Biochemist: The target is a DUF2190 family protein, with this sequence: MSVRPTFTSGDVFTAANANILATSIVALNAQAGTAYTAALTDVGKLVNFTSSSAVVFTIPASGTVAFAVGDQINVYQSGSGQVTITPAATVTIRSAGSKLKTNAQYAVATCIKIATDEWIALGNLSA

The starting minibinder is: SLMKRVLMKELEKTLKEIAKIMPKKVVKKLPEAKKAFRRIIKKYDDPADLQQGIDKAFYRFLKKNGVSKKDTKKFMSKFDTALPKIFEKAAAA

A model of the two together, with the target as the first chain:
């Protein structure tokens, strides 16, 4: 589980919570398909798109997947298929120059939620 | 193209499933959404443009036809959950 655990004074520190913390280092989520929607389990991780065909990576609405403000997801294009970081209908993704496509094979980009239905994207991106 | 025909077929299936939980007033207007989807499918070739256009068209359809905020969230959640699977299936054709 990649969701950050929360603790209050007096809580027992469980093995389950220790394992969540131990696996919070950037892990890879390999995706071979041409469509993928960000999931809570991707927070703090790298989604590795291996497809040779163009890929649509969707940032969902807060009502569909409830990411917390500050959550980040890393995108990596290891295959030859260009990845497009694509908003769901009510989502705004802000990027310098309105660049939301990976610019080359091996491109890396980061998506960060900054408000309800509002994200930024940065990295190896083109229009 | 075969991809675009599969795409439209799968979209109609998804609309039929969501229609089961829609008010009858909105169900009667579904041909408007289908028309908008066909226009978008004709206009774009890029999968991301297609997906974004189709998703926005469904959202606009719900708003135009007076669907409440609560129901819009519910119907959009179901549609957006199905949409990537639809595109994957169309791309595999």
């Amino acid at each position: 589980m990649s969701v950050r655990p929360t603790f209050t004074s007096g809580d027992v520190f469980t093995a389950a919570n220790a394992n969540i913390l131990a696996t919070s280092i950037v892990a890879l989520n390999a995706q071979a398909g041409t469509a993928y929607t960000a999931a809570l389990t991707d927070v703090g991780k790298l989604v590795n798109f291996t497809s040779s065909s163009a890929v649509v990576f969707t940032i969902p609405a807060s009502g569909t997947v409830a990411f917390a403000v500050g959550d980040q997801i890393n995108v990596y294009q290891s295959g030859s298929g260009q990845v497009t970081i694509t908003p769901a209908a009510t989502v705004t993704i802000r990027s310098a120059g309105s660049k939301l496509k990976t610019n080359a094979q091996y491109a890396v980009a980061t998506c960060i939620k900054i408000a309800t239905d509002e994200w930024i994207a940065l990295g190896n991106l083109s229009a | 193209s075969l991809m675009k025909r599969v795409l439209m077929k799968e979209l109609e299936k998804t609309l039929k499933e969501i229609a089961k939980i829609m008010p009858k007033k909105v169900v009667k207007k579904l041909p408007e959404a289908k028309k908008a989807f066909r226009r978008i499918i004709k206009k774009y070739d890029d999968p991301a443009d297609l997906q974004q256009g189709i998703d926005k068209a469904f959202y606009r359809f719900l708003k135009k036809n007076g669907v409440s905020k609560k129901d819009t969230k519910k119907f959009m959640s179901k549609f957006d959950t199905a949409l990537p699977k639809i595109f994957e299936k169309a791309a595999a054709a």

Structural biologist: Every structure and outcome here comes from a computational prediction, with nothing measured at the bench.

Biochemist: The first trial changes the binder's threonine 81 to isoleucine. What happens?

Structural biologist: It finishes about level with the starting design, which remains the parent, meaning the best design so far. Thr81, on helix 4, has no consistent target contact, and Ile81 only grazes the target's Thr64. Meanwhile, binder Lys73 loses its contact with target Gly63.

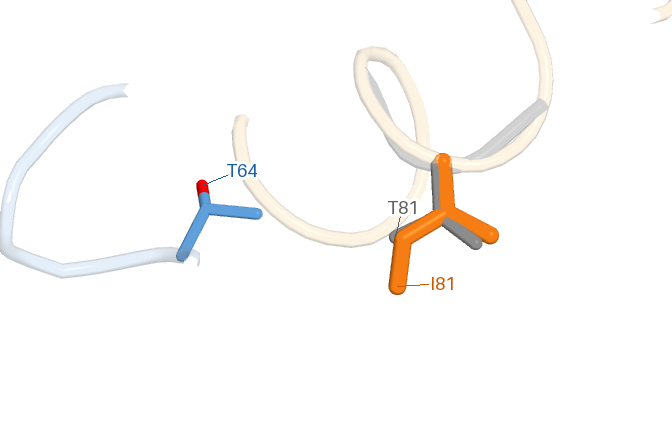
Threonine 81 to isoleucine near target Thr64, with the old side chain gray, the new one orange and the target blue. These views use one predicted model apiece and draw its polar contacts as dashes; the description keeps to bonds found in a majority of the models.

Biochemist: What about glutamine 51 to glutamate with glutamine 52 to glycine?

Structural biologist: That pair comes out far behind in the prediction. On the parent's helix 3, Gln51 hydrogen-bonds to target Thr58 and Gln52 rests against target Pro87. The variant cannot be placed reliably, so its contacts are unknown. Glycine removes a side chain and may loosen the helix, while glutamate adds a charge; either could be responsible.

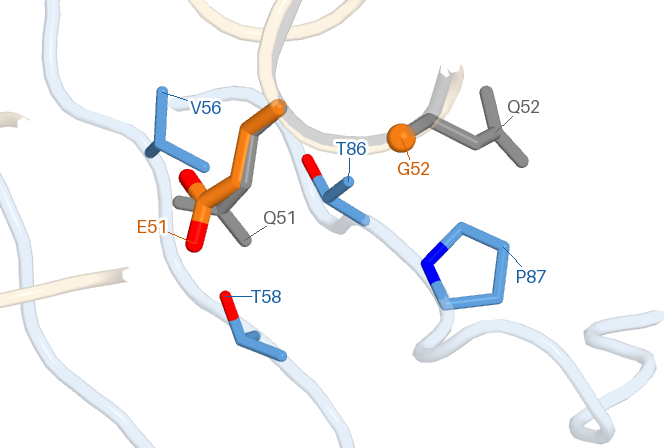
Glutamine 51 to glutamate and glutamine 52 to glycine, overlaid on the parent's pose near target Thr58 and Pro87.

Biochemist: And serine 77 to tyrosine with glutamate 88 to aspartate?

Structural biologist: It underperforms the parent in silico. On helix 4, Tyr77 lies against target Thr64, which serine only brushed. Glu88 touched the target's Gly33 and Thr34, hydrogen-bonding to Thr34 and to the backbone of Thr34 and Ala35. Asp88 keeps only the bonds to Thr34, and binder Lys73 leaves target Gly63. Those losses may outweigh the tyrosine's contact, though the substitutions are not separated.

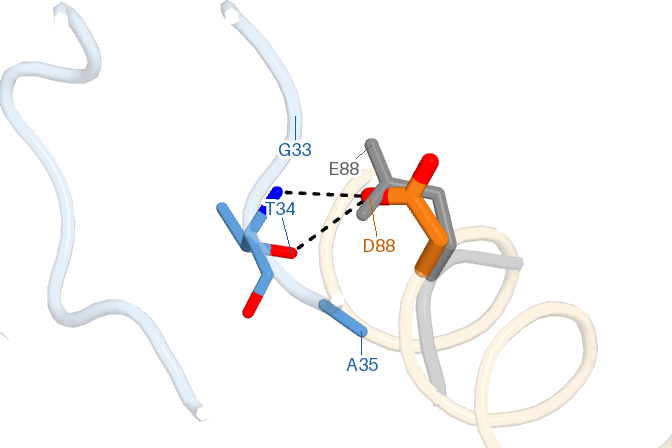
Glutamate 88 to aspartate beside target Gly33, Thr34 and Ala35.

Biochemist: How does alanine 48 to isoleucine fare alongside aspartate 55 to glutamate?

Structural biologist: The prediction puts it far behind. In the parent's helix 3, Ala48 nestles against the target's strand residues Val56 and Thr84, while Asp55 touches target Ala89 and hydrogen-bonds to its backbone. No dependable binding arrangement emerges for the variant. Both side chains grow, so either might disturb a close fit.

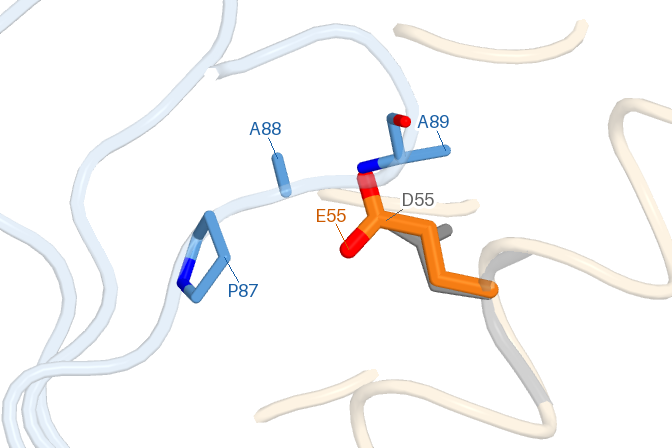
Aspartate 55 to glutamate, superimposed on the parent's pose by target Pro87, Ala88 and Ala89.

Biochemist: What comes of aspartate 46 to lysine plus glutamine 51 to tyrosine?

Structural biologist: This variant underperforms by a wide margin in silico. The parent's loop residue Asp46 forms a salt bridge with target Lys101, and its Gln51 bonds to target Thr58. A lysine at 46 would bring like charges together, a plausible cost. However, the variant's placement is uncertain, and the tyrosine's share is unknown.

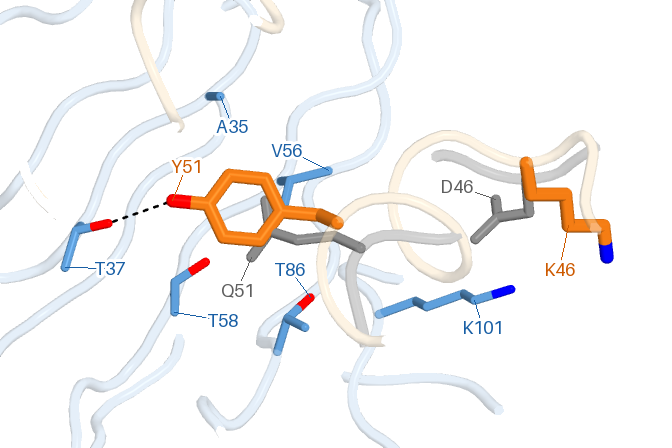
Aspartate 46 to lysine and glutamine 51 to tyrosine, with target residues including Val56, Thr58 and Lys101.

Biochemist: Suppose threonine 81 to isoleucine is paired with glutamate 88 to asparagine?

Structural biologist: That comes out ahead in the prediction, and both substitutions pass into the new parent. Ile81 again just skims target Thr64. Asn88 preserves the hydrogen bonds to target Thr34 and the backbone of Thr34 and Ala35, while its packing shifts from Gly33 and Thr34 to Ala35. Binder Gln51 and Gln52 also gain contacts with target Val56 and Thr86, respectively.

Since Ile81 alone made little difference, asparagine probably drives the gain, although the two may cooperate. Its compact, neutral amide both donates and accepts hydrogen bonds, which may suit this stretch of backbone.

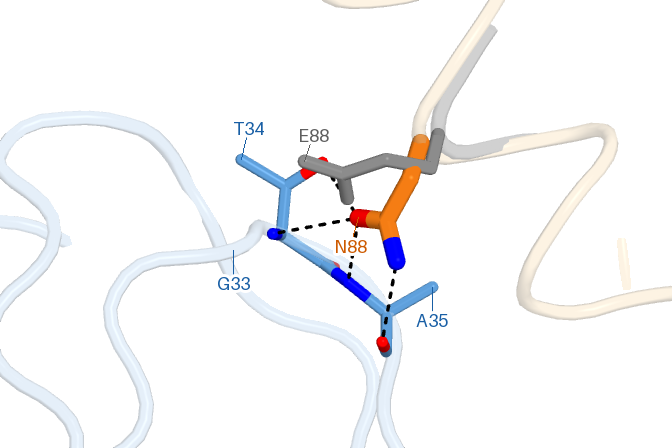
Glutamate 88 to asparagine beside target Gly33, Thr34 and Ala35.

Biochemist: What about asparagine 88 to tyrosine with alanine 91 to serine?

Structural biologist: In silico, it badly underperforms the new parent. Tyr88 leans on target Gly33 but makes none of asparagine's hydrogen bonds. Ser91, also on helix 4, bonds to target Thr34, which alanine scarcely reached. Elsewhere, binder Gln51, Gln52 and Pro84 lose their respective contacts with target Val56, Thr86 and Ala35. The serine's bond apparently cannot make up for the lost network.

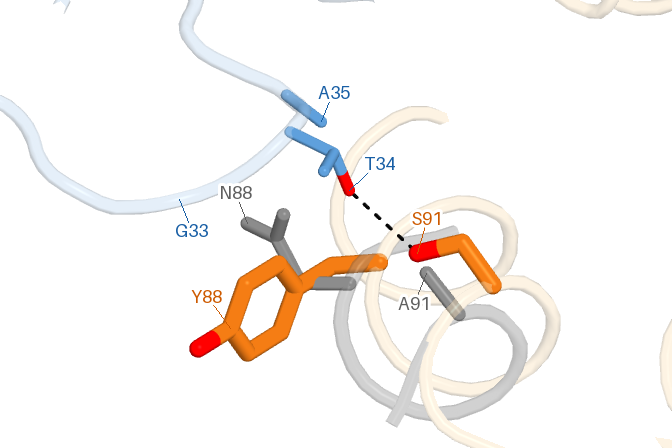
Asparagine 88 to tyrosine and alanine 91 to serine, near target Gly33, Thr34 and Ala35.

Biochemist: And alanine 48 to arginine together with glutamine 51 to proline?

Structural biologist: They come out far behind in the prediction. The parent's Ala48 and Gln51 cover the target's Val56, Thr58 and Thr84, whereas the variant has no trustworthy docked position. Arginine may be too large for alanine's place, and proline can distort a helix because it lacks a backbone amide hydrogen. Neither can be singled out.

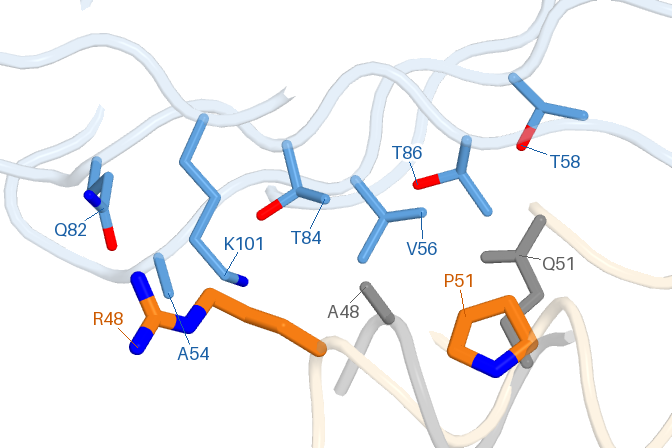
Alanine 48 to arginine and glutamine 51 to proline, overlaid on the parent's pose near target Val56, Thr58 and Thr84.

Biochemist: What does aspartate 80 to glutamate do?

Structural biologist: The prediction is essentially unchanged, so the parent stays. Asp80, on helix 4, hardly reaches the target's Thr64 and Ala88. The longer Glu80 hydrogen-bonds to target Thr64 and the backbone of Ala89. Perhaps the cost of shedding water and restraining a flexible side chain cancels the benefit.

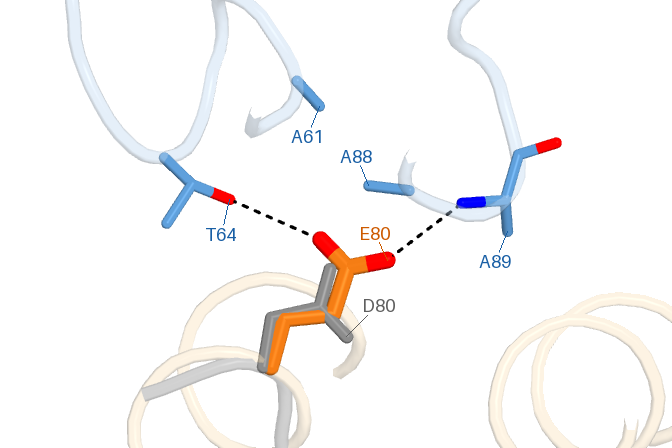
Aspartate 80 to glutamate among target Ala61, Thr64, Ala88 and Ala89.

Biochemist: How about glutamine 51 to asparagine with lysine 74 to arginine?

Structural biologist: It roughly ties with the parent and is not kept. Asn51 still touches target Val56 but loses the hydrogen bond to Thr58. Neither residue at 74, on helix 4, engages the target steadily, and binder Ala91 gains contact with target Thr34. This suggests that the Thr58 bond is dispensable, at least in this combination.

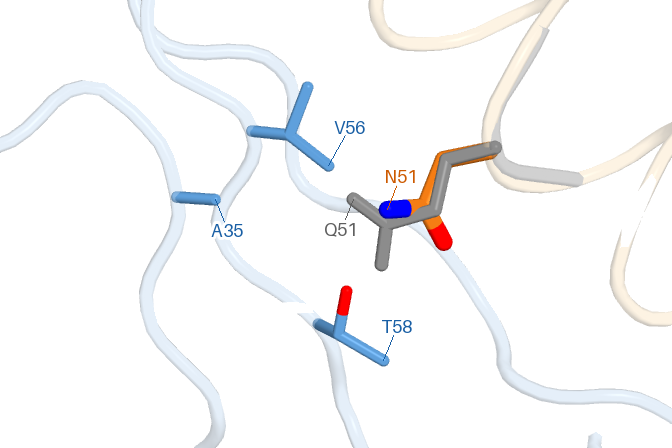
Glutamine 51 to asparagine near target Ala35, Val56 and Thr58.

Biochemist: What happens with aspartate 55 to glutamate on its own?

Structural biologist: It underperforms heavily in silico. Glu55 retains the backbone bond and packing at target Ala89 and adds contact with Ala88. Yet binder Asp46 loses its salt bridge to target Lys101, and binder Gln52 and Lys56 part from target Pro87 and Ala89. My inference is that accommodating the extra methylene shifts helix 3, sacrificing contacts elsewhere.

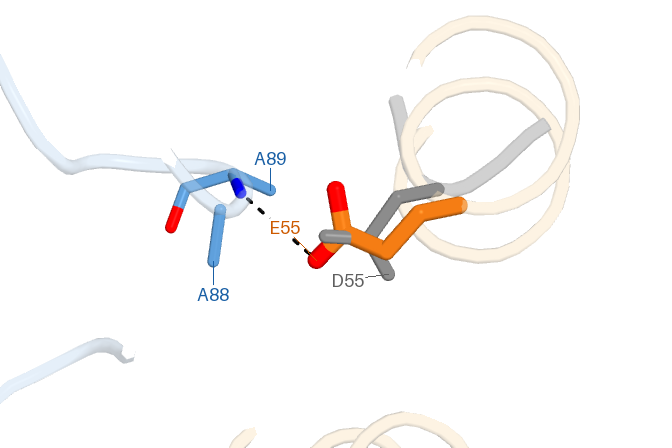
Aspartate 55 to glutamate beside target Ala88 and Ala89.

Biochemist: And glutamine 51 to tryptophan?

Structural biologist: This one outperforms the parent in silico and is carried forward. Like glutamine, Trp51 touches target Val56 and hydrogen-bonds to Thr58, but it also packs against Thr58 and Thr86. The broad indole probably suits the methyl-bearing side chains of these strands, while its ring nitrogen offers a hydrogen-bond donor. Binder Pro47 and Ala91 gain contacts with target Ala54 and Thr34, though binder Lys56 leaves target Ala89.

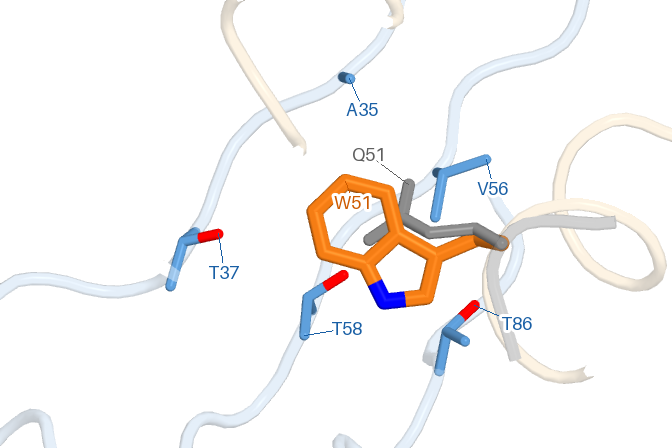
Glutamine 51 to tryptophan, with target residues including Val56, Thr58 and Thr86.

Biochemist: Where does glutamine 52 to arginine with aspartate 55 to tyrosine land?

Structural biologist: Far behind in the prediction. The parent's Gln52 lies against target Thr86 and Pro87, and its Asp55 bonds to the backbone of target Ala89. The variant's orientation is too uncertain to assign contacts. Crowding by Tyr55 would fit the glutamate result at that position, but Arg52 could also contribute.

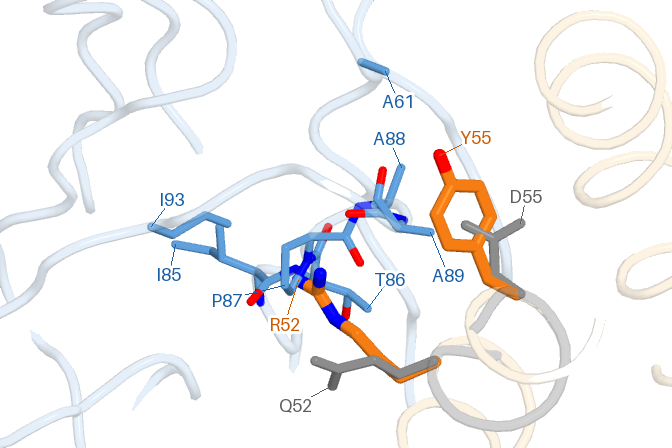
Glutamine 52 to arginine and aspartate 55 to tyrosine, superimposed on the parent's pose near target Thr86, Pro87 and Ala89.

Biochemist: What about valine 67 to alanine?

Structural biologist: It performs on a par with the parent, which is retained. This binder loop position makes no lasting contact with the target as either residue, so trimming it probably leaves the interface alone.

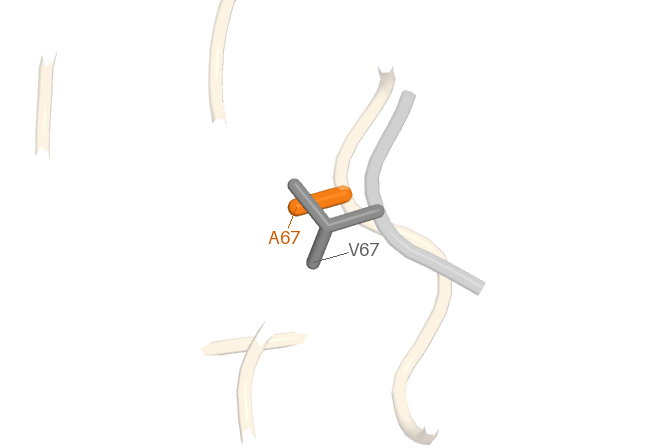
Valine 67 to alanine, with no target residue close enough to draw.

Biochemist: How does phenylalanine 87 to leucine fare?

Structural biologist: It comes out a long way behind in the prediction. Phe87, on helix 4, only brushes the target's Thr34 and Ala35. Leu87 settles against Ala35, and binder Trp51 gains contact with target Ala88, so the contacts do not explain the drop. The aromatic ring might support the binder's own fold, but that is conjecture.

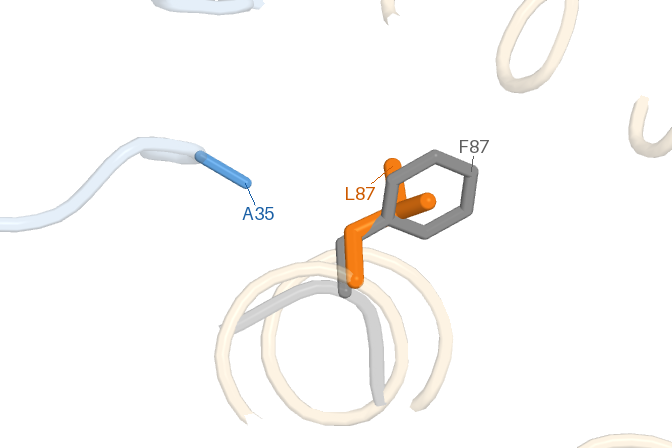
Phenylalanine 87 to leucine next to target Ala35.

Biochemist: And threonine 72 to isoleucine?

Structural biologist: There is no appreciable change in silico, and the parent stands. Neither side chain at this helix 4 position consistently meets the target, so the added hydrophobic surface presumably finds no partner there.

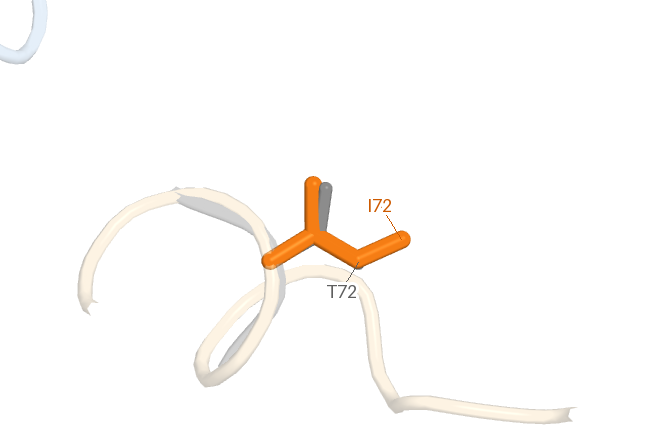
Threonine 72 to isoleucine, with no target residue within drawing range.

Biochemist: What if valine 67 to alanine and threonine 72 to isoleucine are combined?

Structural biologist: Together they finish about even with the parent, and neither is kept. Both positions still lack steady target contacts, and there is no sign that they cooperate.

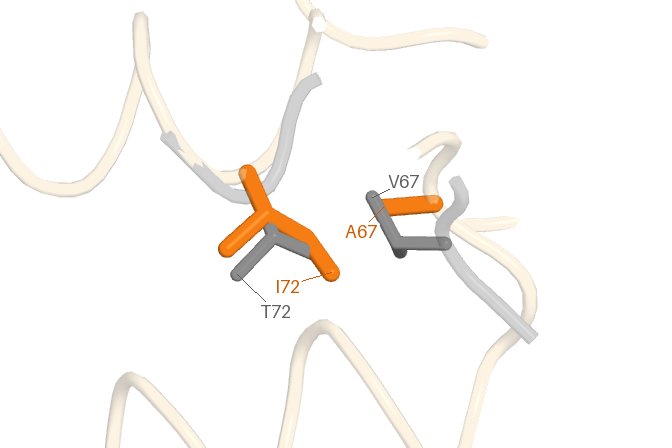
Valine 67 to alanine and threonine 72 to isoleucine, with no target residue near enough to show.

Biochemist: Which design is best overall?

Structural biologist: The one carrying glutamine 51 to tryptophan, threonine 81 to isoleucine and glutamate 88 to asparagine. It comes out far ahead of the starting design, with a confidently predicted interface.

Its sequence is: SLMKRVLMKELEKTLKEIAKIMPKKVVKKLPEAKKAFRRIIKKYDDPADLWQGIDKAFYRFLKKNGVSKKDTKKFMSKFDIALPKIFNKAAAA

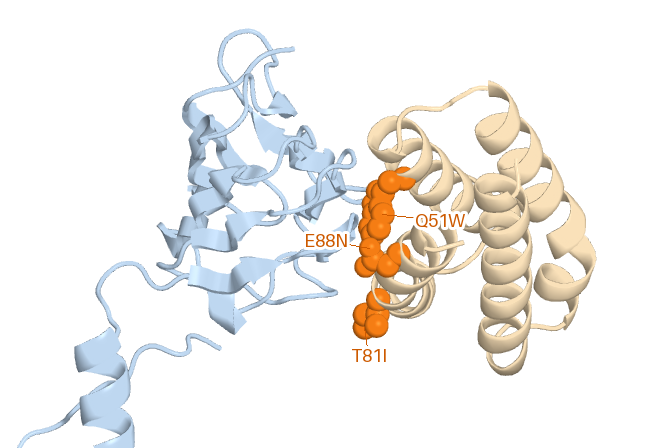
The final complex, with the target pale blue, the binder pale orange and the side chains that differ from the start as orange spheres.

Biochemist: So what does this target want from a binder?

Structural biologist: On helix 3, the predictions favor tryptophan at 51, covering target Val56, Thr58 and Thr86, and a short aspartate at 55, bonding to the backbone of target Ala89. Around them, the best design keeps an acidic Asp46 opposite target Lys101, a small Ala48 against target Thr84, and Gln52 along target Thr86 and Pro87, though those positions change only in paired substitutions. Binder Tyr59, never varied, covers target Ala89 and Thr90.

On helix 4, they favor a compact amide, Asn88, bonding to the backbone of target Thr34 and Ala35, with phenylalanine retained at binder position 87. Binder Ile81 meets target Thr64 but shows no benefit alone.

The predictions argue against lengthening the binder's Asp55 or replacing its Phe87 with leucine. With less certainty about individual blame, they also disfavor lysine at 46, bulk at 48, proline or glycine at the contact positions tried in helix 3, and substitutions at 88 that give up backbone hydrogen bonds. An added contact seems most useful when the interface's main interactions stay in place.